# Designing a minibinder against a DUF2288 protein

The target was a DUF2288 domain-containing protein from Gammaproteobacteria.

Target sequence: MHKPTPPDAWLAEEAENPELVRAKIISETARISWLELQKFYAAGSVISVAAELDLISVAFAFSRDDKQQVARWLQSGQVERASEQQAQQWYQQQAELWAVVISPWVLVQDKPLPQQLN

Starting binder sequence: MKKGRKLTPREQEELLEMADLMIEVMEGLRDYLLERERRRGDEERVREIKRDFERLERLYRKTRETGSEEDFEEYRRFMRRYIREFAR

This is the structural model for those sequences.
Amino acid sequence: MHKPTPPDAWLAEEAENPELVRAKIISETARISWLELQKFYAAGSVISVAAELDLISVAFAFSRDDKQQVARWLQSGQVERASEQQAQQWYQQQAELWAVVISPWVLVQDKPLPQQLN
Amino acid sequence: MKKGRKLTPREQEELLEMADLMIEVMEGLRDYLLERERRRGDEERVREIKRDFERLERLYRKTRETGSEEDFEEYRRFMRRYIREFAR
């Protein structure tokens, strides 16, 4: 108590470190069945991420509240609230999606395409 | 086979791509943590970090070798636990 050590200051600095934030996001990314995701869809919390985007990069932008980048994706249709048509398709297919939670959103991506390297 | 324990070739490819991305991200975290502990003069922590990342690399290599969901989840669990505790 008497020694407010700099761990709080160090933790705050580490929380802004892009490598740490990306590590936290990717460590919480998992394949989840649509049956488990349906309750979040019913709450309006599911965000669909287009296959050509990097799910981790989109989640990162959400976690940093990058409103301009998110607005650009929404305008292009690359990021959107999951539609009823998508939900019906995923239910019929018994789909499994890559998913990560960036509260209050659940970001999902249907089978990402093979990634091209630099 | 049908429950994801026996992944299809496509599912295995997606899992391995995720494993590759994870190790790349963790290497960046390793470099940051080593720099931090060297600045603190804590040589024992530097050695511990190196040892822990060697274990992470072994879990990654096993995942690449087997392509199995079980090995991937062990690798992922180790990574998650490490990230939660890295601030010590």

All structures and outcomes were computed rather than measured, with binding predicted from a model's score for the interface.

## The two contact helices

Trial 1, Met18Ile/Arg76Ser, was predicted to weaken binding greatly. In the starting binder, Met18 on helix 1 lay against target Ile26 and Trp98, while Arg76 on helix 3 hydrogen-bonded to the target backbone at Ser27 and Thr29. The variant could not be placed reliably. Branched isoleucine may have fitted poorly, or serine may have been too short.

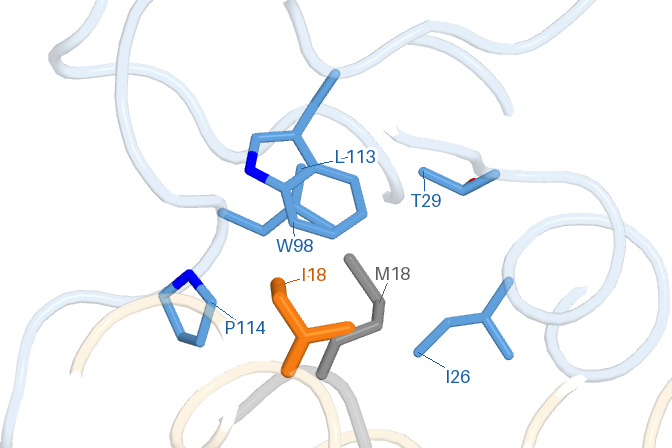
Met18Ile is shown near target Ile26 and Trp98, with the old side chain gray, the new one orange and target residues blue. These views use one predicted model apiece and draw its polar contacts as dashes; the description keeps to bonds found in a majority of the models.

Trial 2, Glu14Gln/Phe86Met, scored about level with the parent sequence and was not kept. Binder Glu14 had formed a salt bridge with target Arg31 and touched Lys111 and Pro112; neutral glutamine only grazed them. Binder residue 86 exchanged target Leu20 for Trp10. Either both changes mattered little or they offset each other.

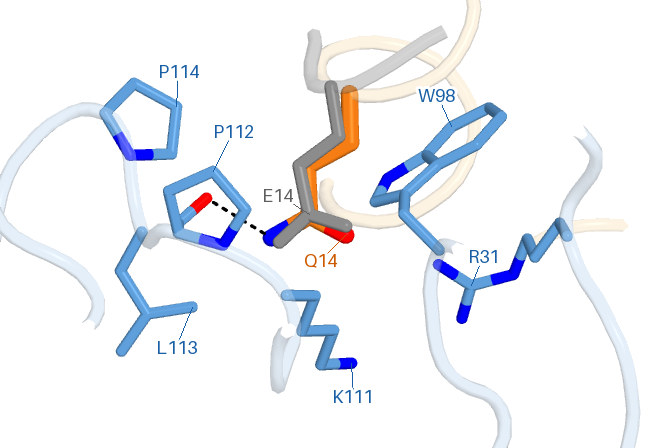
Glu14Gln is shown with target Arg31, Trp98, Lys111 and Pro112.

In trial 3, Leu21Tyr/Arg76Tyr underperformed in silico. Binder Tyr21 retained leucine's contact with target Ile26, reached Ile56 and hydrogen-bonded to Asp54. Binder Tyr76 kept the backbone bond to target Thr29 but lost the one to Ser27, and the binder shifted. The added contacts were not enough to displace the parent sequence.

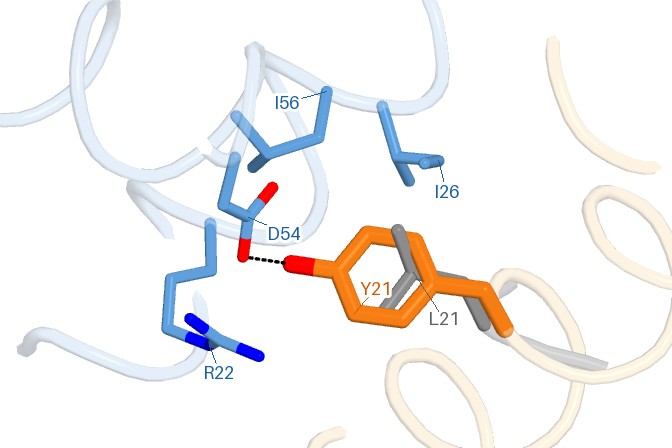
Leu21Tyr is shown with target Ile26, Asp54 and Ile56.

Trial 4, Glu14Arg/Tyr32Arg, gave a large predicted loss. No dependable complex emerged, but arginine at binder position 14 would plausibly repel target Arg31, the former salt-bridge partner. The binder also gave up the Tyr32 ring that had rested on the target's Glu14 and Asn17, so charge was not the only possible cause.

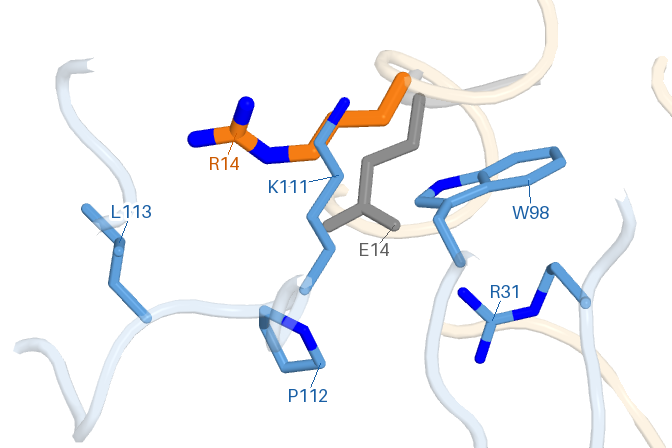
Glu14Arg is shown with target Arg31, Lys111 and Pro112.

## Around target Ile26

Met22Phe/Val25Thr, in trial 5, outperformed the parent sequence in silico and replaced it. Binder Met22 had touched target Ile26, whereas phenylalanine spanned Ile26 and Thr29. Binder Thr25 stayed against target Arg22 and traded Ala23 for Ile26. The ring may have buried more surface, although neither mutation was tested alone.

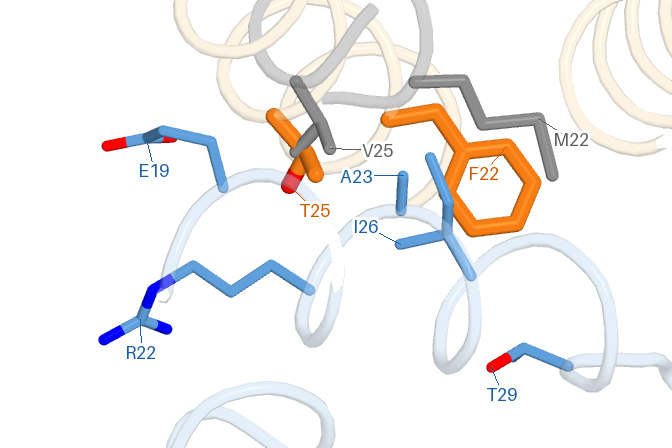
Met22Phe and Val25Thr are shown with target Arg22, Ala23, Ile26 and Thr29.

Trial 6, Phe22Gln/Ala87Gly, left predicted binding essentially unchanged and was not carried forward. Binder Gln22 lost target Thr29 but still touched Ile26 and hydrogen-bonded to its backbone, perhaps compensating for the missing ring. In the shifted complex, binder Gly87 lacked the packing and backbone hydrogen bond that alanine had made with target Trp10.

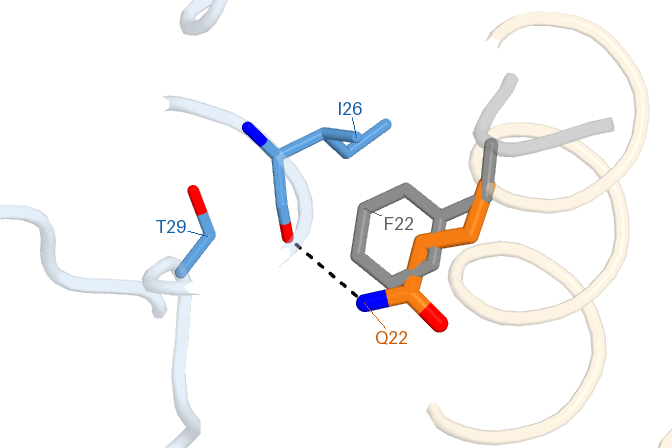
Phe22Gln is shown with target Ile26 and Thr29.

Trial 7, Leu29Met/Phe72Asp, was expected to be a much weaker binder. Leu29 of the binder had contacted target Ala23, and its Phe72 had leaned on target Trp98. The variant had no trustworthy placement. Putting a carboxylate against tryptophan could cost both aromatic packing and hydration, though the methionine may also have contributed.

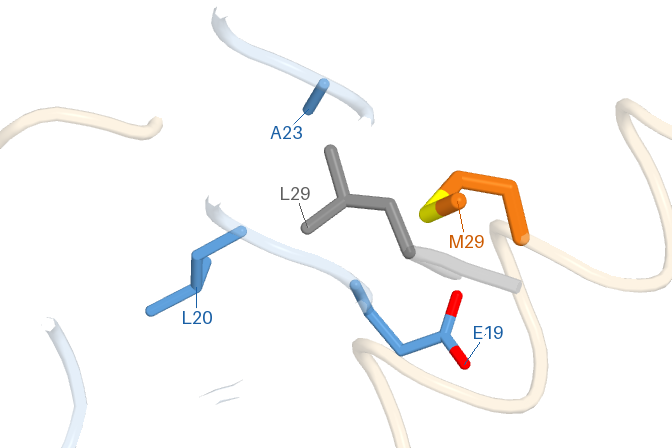
Leu29Met is overlaid on the parent sequence's pose beside target Glu19, Leu20 and Ala23.

In trial 8, Arg76Asp/Phe86Val was far inferior by the score. Binder Arg76 had bonded to the backbone of target Thr29 and touched Ala30, while binder Phe86 had covered target Leu20. Neither shorter replacement held a lasting contact. Aspartate also cannot ordinarily donate a hydrogen bond as arginine does.

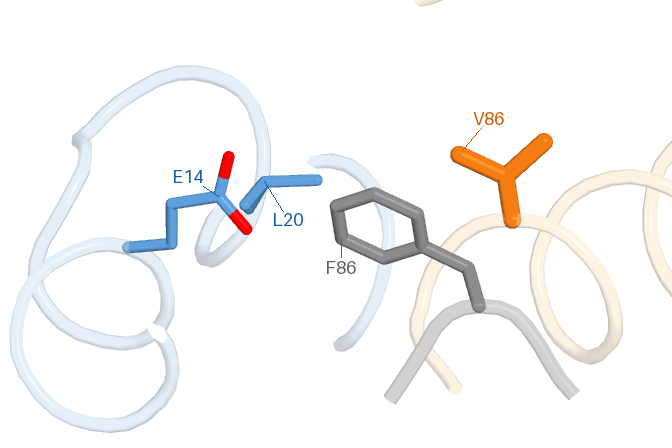
Phe86Val is shown with target Glu14 and Leu20.

A large predicted loss also followed Glu11Gln/Met79Phe in trial 9. Binder residue 11 only brushed the target before and after. Binder Phe79 kept methionine's contact with target Ile26 and added Ser27, but the binder moved, losing contacts with target Asp54, Lys111 and Leu113. A rigid ring may have been harder to accommodate than flexible methionine.

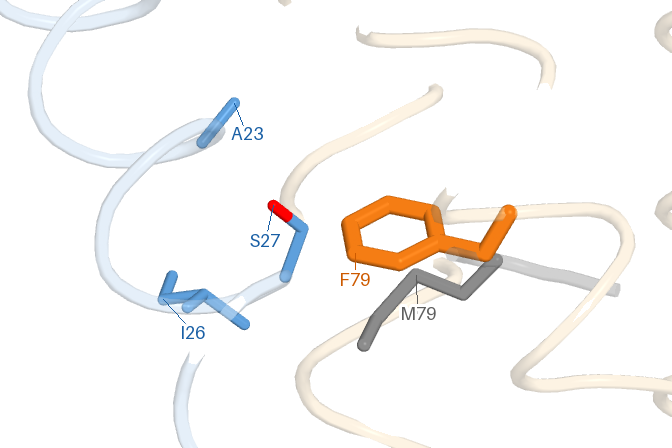
Met79Phe is shown with target Ala23, Ile26 and Ser27.

Trial 10, Thr25Val/Ala87Gly, was predicted to strengthen binding and became the parent sequence. Binder Val25 touched target Arg22 and Ile26, just as threonine had, while binder Gly87 let go of target Trp10. Swapping a hydroxyl for a methyl probably suited the nonpolar Ile26 surface. Glycine's presence in the neutral pair of trial 6 was consistent with this reading but did not prove it.

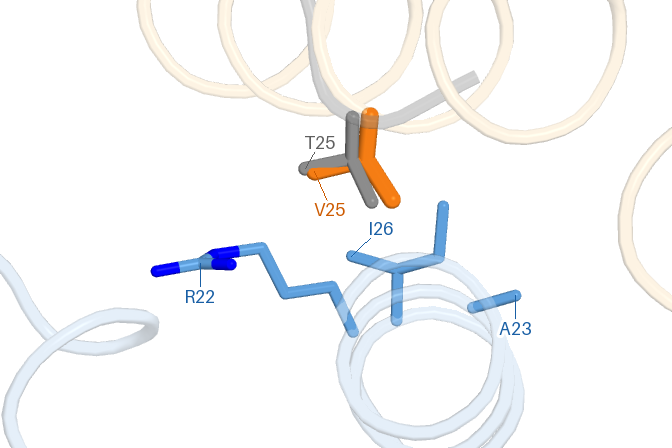
Thr25Val is shown with target Arg22, Ala23 and Ile26.

In trial 11, Glu13Trp/Phe22Tyr was inferior by the score. Binder Trp13 reached target Pro114 and Leu117 from a previously unengaged position, and binder Tyr22 preserved the ring's packing while adding a backbone hydrogen bond to target Thr29. Elsewhere, binder Ile83 and Phe86 lost target Ile26 and Leu20, respectively. These mixed changes did not clearly explain the outcome.

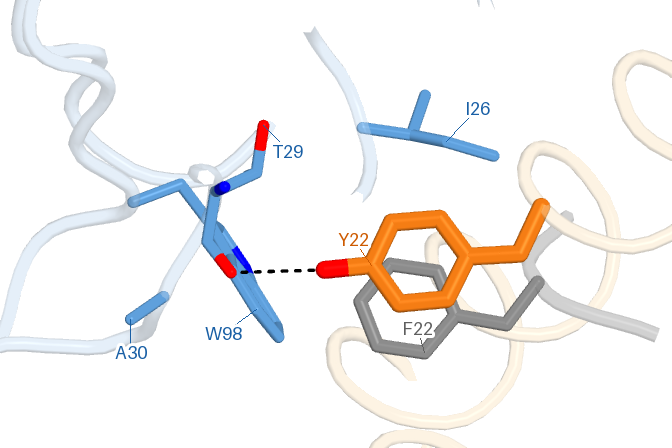
Phe22Tyr is shown with target Ile26, Thr29, Ala30 and Trp98.

## Target Asp54 and the backbone near Ser27

Trial 12, Leu15Met/Leu21Lys, produced a large predicted gain, and both mutations entered the parent sequence. Binder residue 15 remained at the fringe of target Trp98. Binder Leu21 had scarcely reached target Asp54 and Ile56, but lysine formed a salt bridge with the first and lay against the second. The binder resettled, bringing its Met18 to target Thr29 and its Phe22 to target Ile56. Lysine seemed the likelier contributor, since its hydrocarbon stem and charged tip suit adjacent nonpolar and acidic residues.

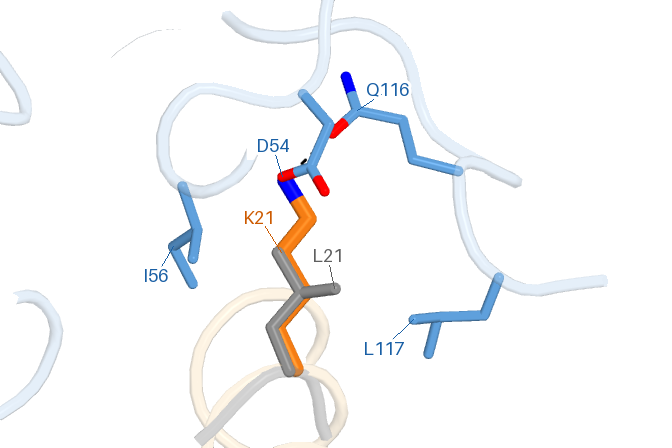
Leu21Lys is shown with target Asp54 and Ile56.

Lys2His/Arg80Gln, in trial 13, underperformed severely in silico. Binder residue 2 had no stable partner in either form, and binder Gln80 reproduced arginine's packing and backbone bond at target Ser27. The local contacts therefore offered no explanation, although the binder shifted and lost packing against target Ile56, Pro112 and Pro114.

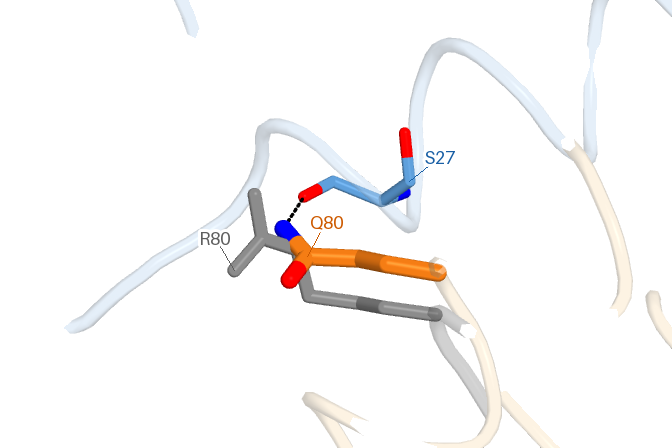
Arg80Gln is shown with target Ser27.

Trial 14, Lys21Leu/Arg76Asp, was predicted to weaken binding sharply. Binder Leu21 still touched target Asp54 and Ile56 but could not form a salt bridge, and binder Asp76 lost the bond to the target's Thr29 backbone. Each contact helix thus gave up a polar link, and their separate costs could not be resolved.

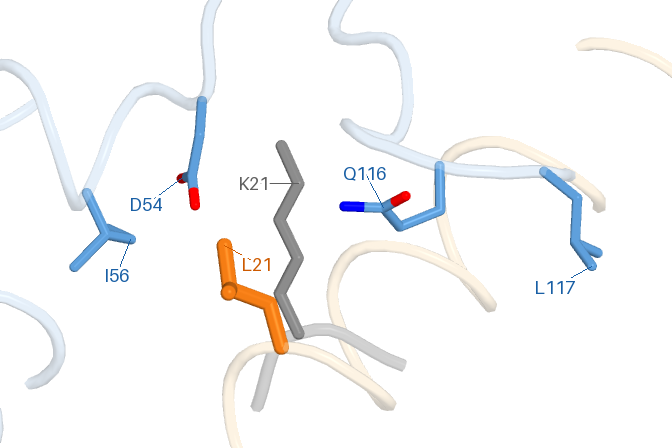
Lys21Leu is shown with target Asp54 and Ile56.

## The methionines facing target Ile26 and Trp98

In trial 15, Met15Ala/Met79Tyr was expected to be a far weaker binder. The binder's Met15 had only skimmed target Trp98, whereas its Met79 had sat against target Ile26. No reliable bound arrangement was found. As in trial 9, an aromatic ring at binder position 79 may have crowded the interface.

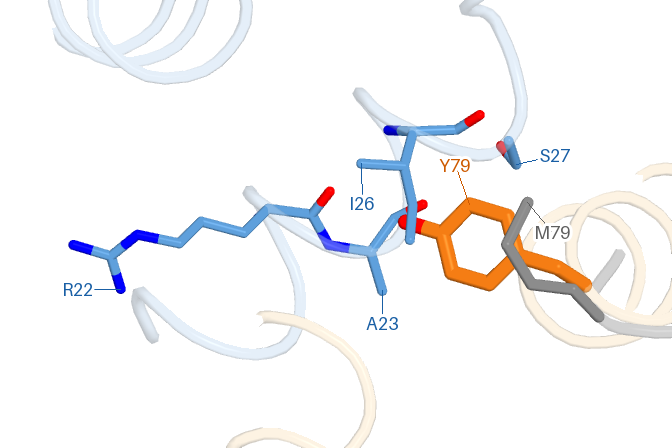
Met79Tyr is overlaid on the parent sequence's pose beside target Ala23, Ile26 and Ser27.

Trial 16, Leu7Tyr/Met18Gln, gave a predicted loss. Binder residue 7 remained marginal to target Arg31. Binder Met18 had bridged target Thr29 and Trp98, but glutamine retained only Trp98, suggesting that a polar amide filled this site less well than a thioether.

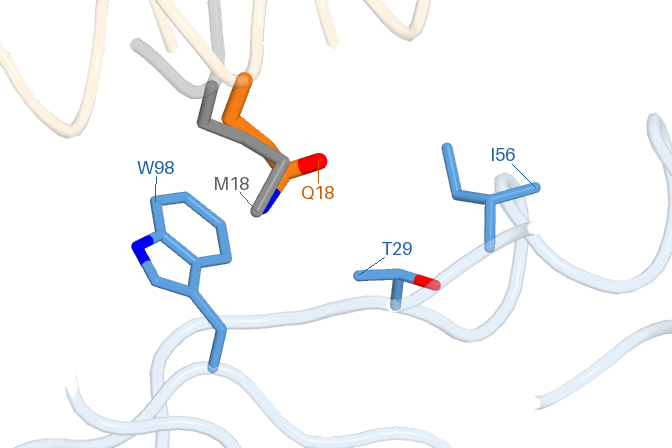
Met18Gln is shown with target Thr29, Ile56 and Trp98.

## The whole interface

The best design came from trial 12 and was far superior to the start by the score. It carried Leu15Met/Leu21Lys/Met22Phe/Ala87Gly, with valine restored at position 25.

Final binder sequence: MKKGRKLTPREQEEMLEMADKFIEVMEGLRDYLLERERRRGDEERVREIKRDFERLERLYRKTRETGSEEDFEEYRRFMRRYIREFGR

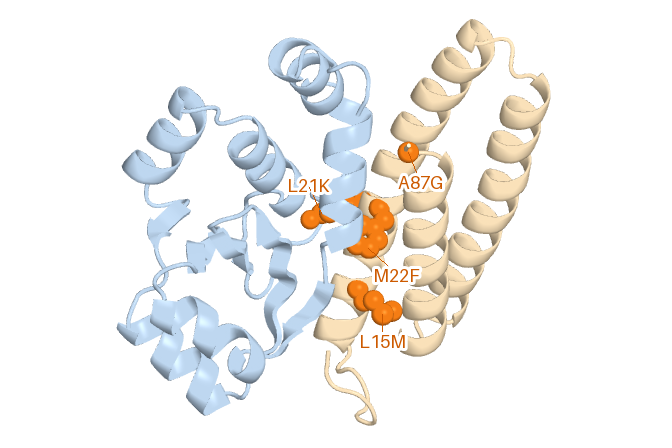
The final complex is shown with the target pale blue, the binder pale orange and side chains that differ from the start as orange spheres.

The predictions favored a nonpolar core in which binder Phe22, Val25, Met26, Met79 and Ile83 surrounded target Ile26, while binder Met18 and Phe72 met target Trp98. Glutamine that bonded to the target backbone also appeared tolerable at binder position 22. Around this core, they favored long charged side chains with specific partners: binder Lys21 with target Asp54, binder Glu11 with target Arg31, and binder Arg76 and Arg80 with the target backbone at Thr29 and Ser27.

Because mutations came in pairs, preferences at single positions remained inferences. The binder changes most consistently disfavored were replacing Arg76, replacing Met18 and placing an aromatic ring at position 79. Single trials also argued against arginine at 14, aspartate at 72 and glutamine at 80. Extra contacts from larger side chains did not by themselves ensure stronger predicted binding.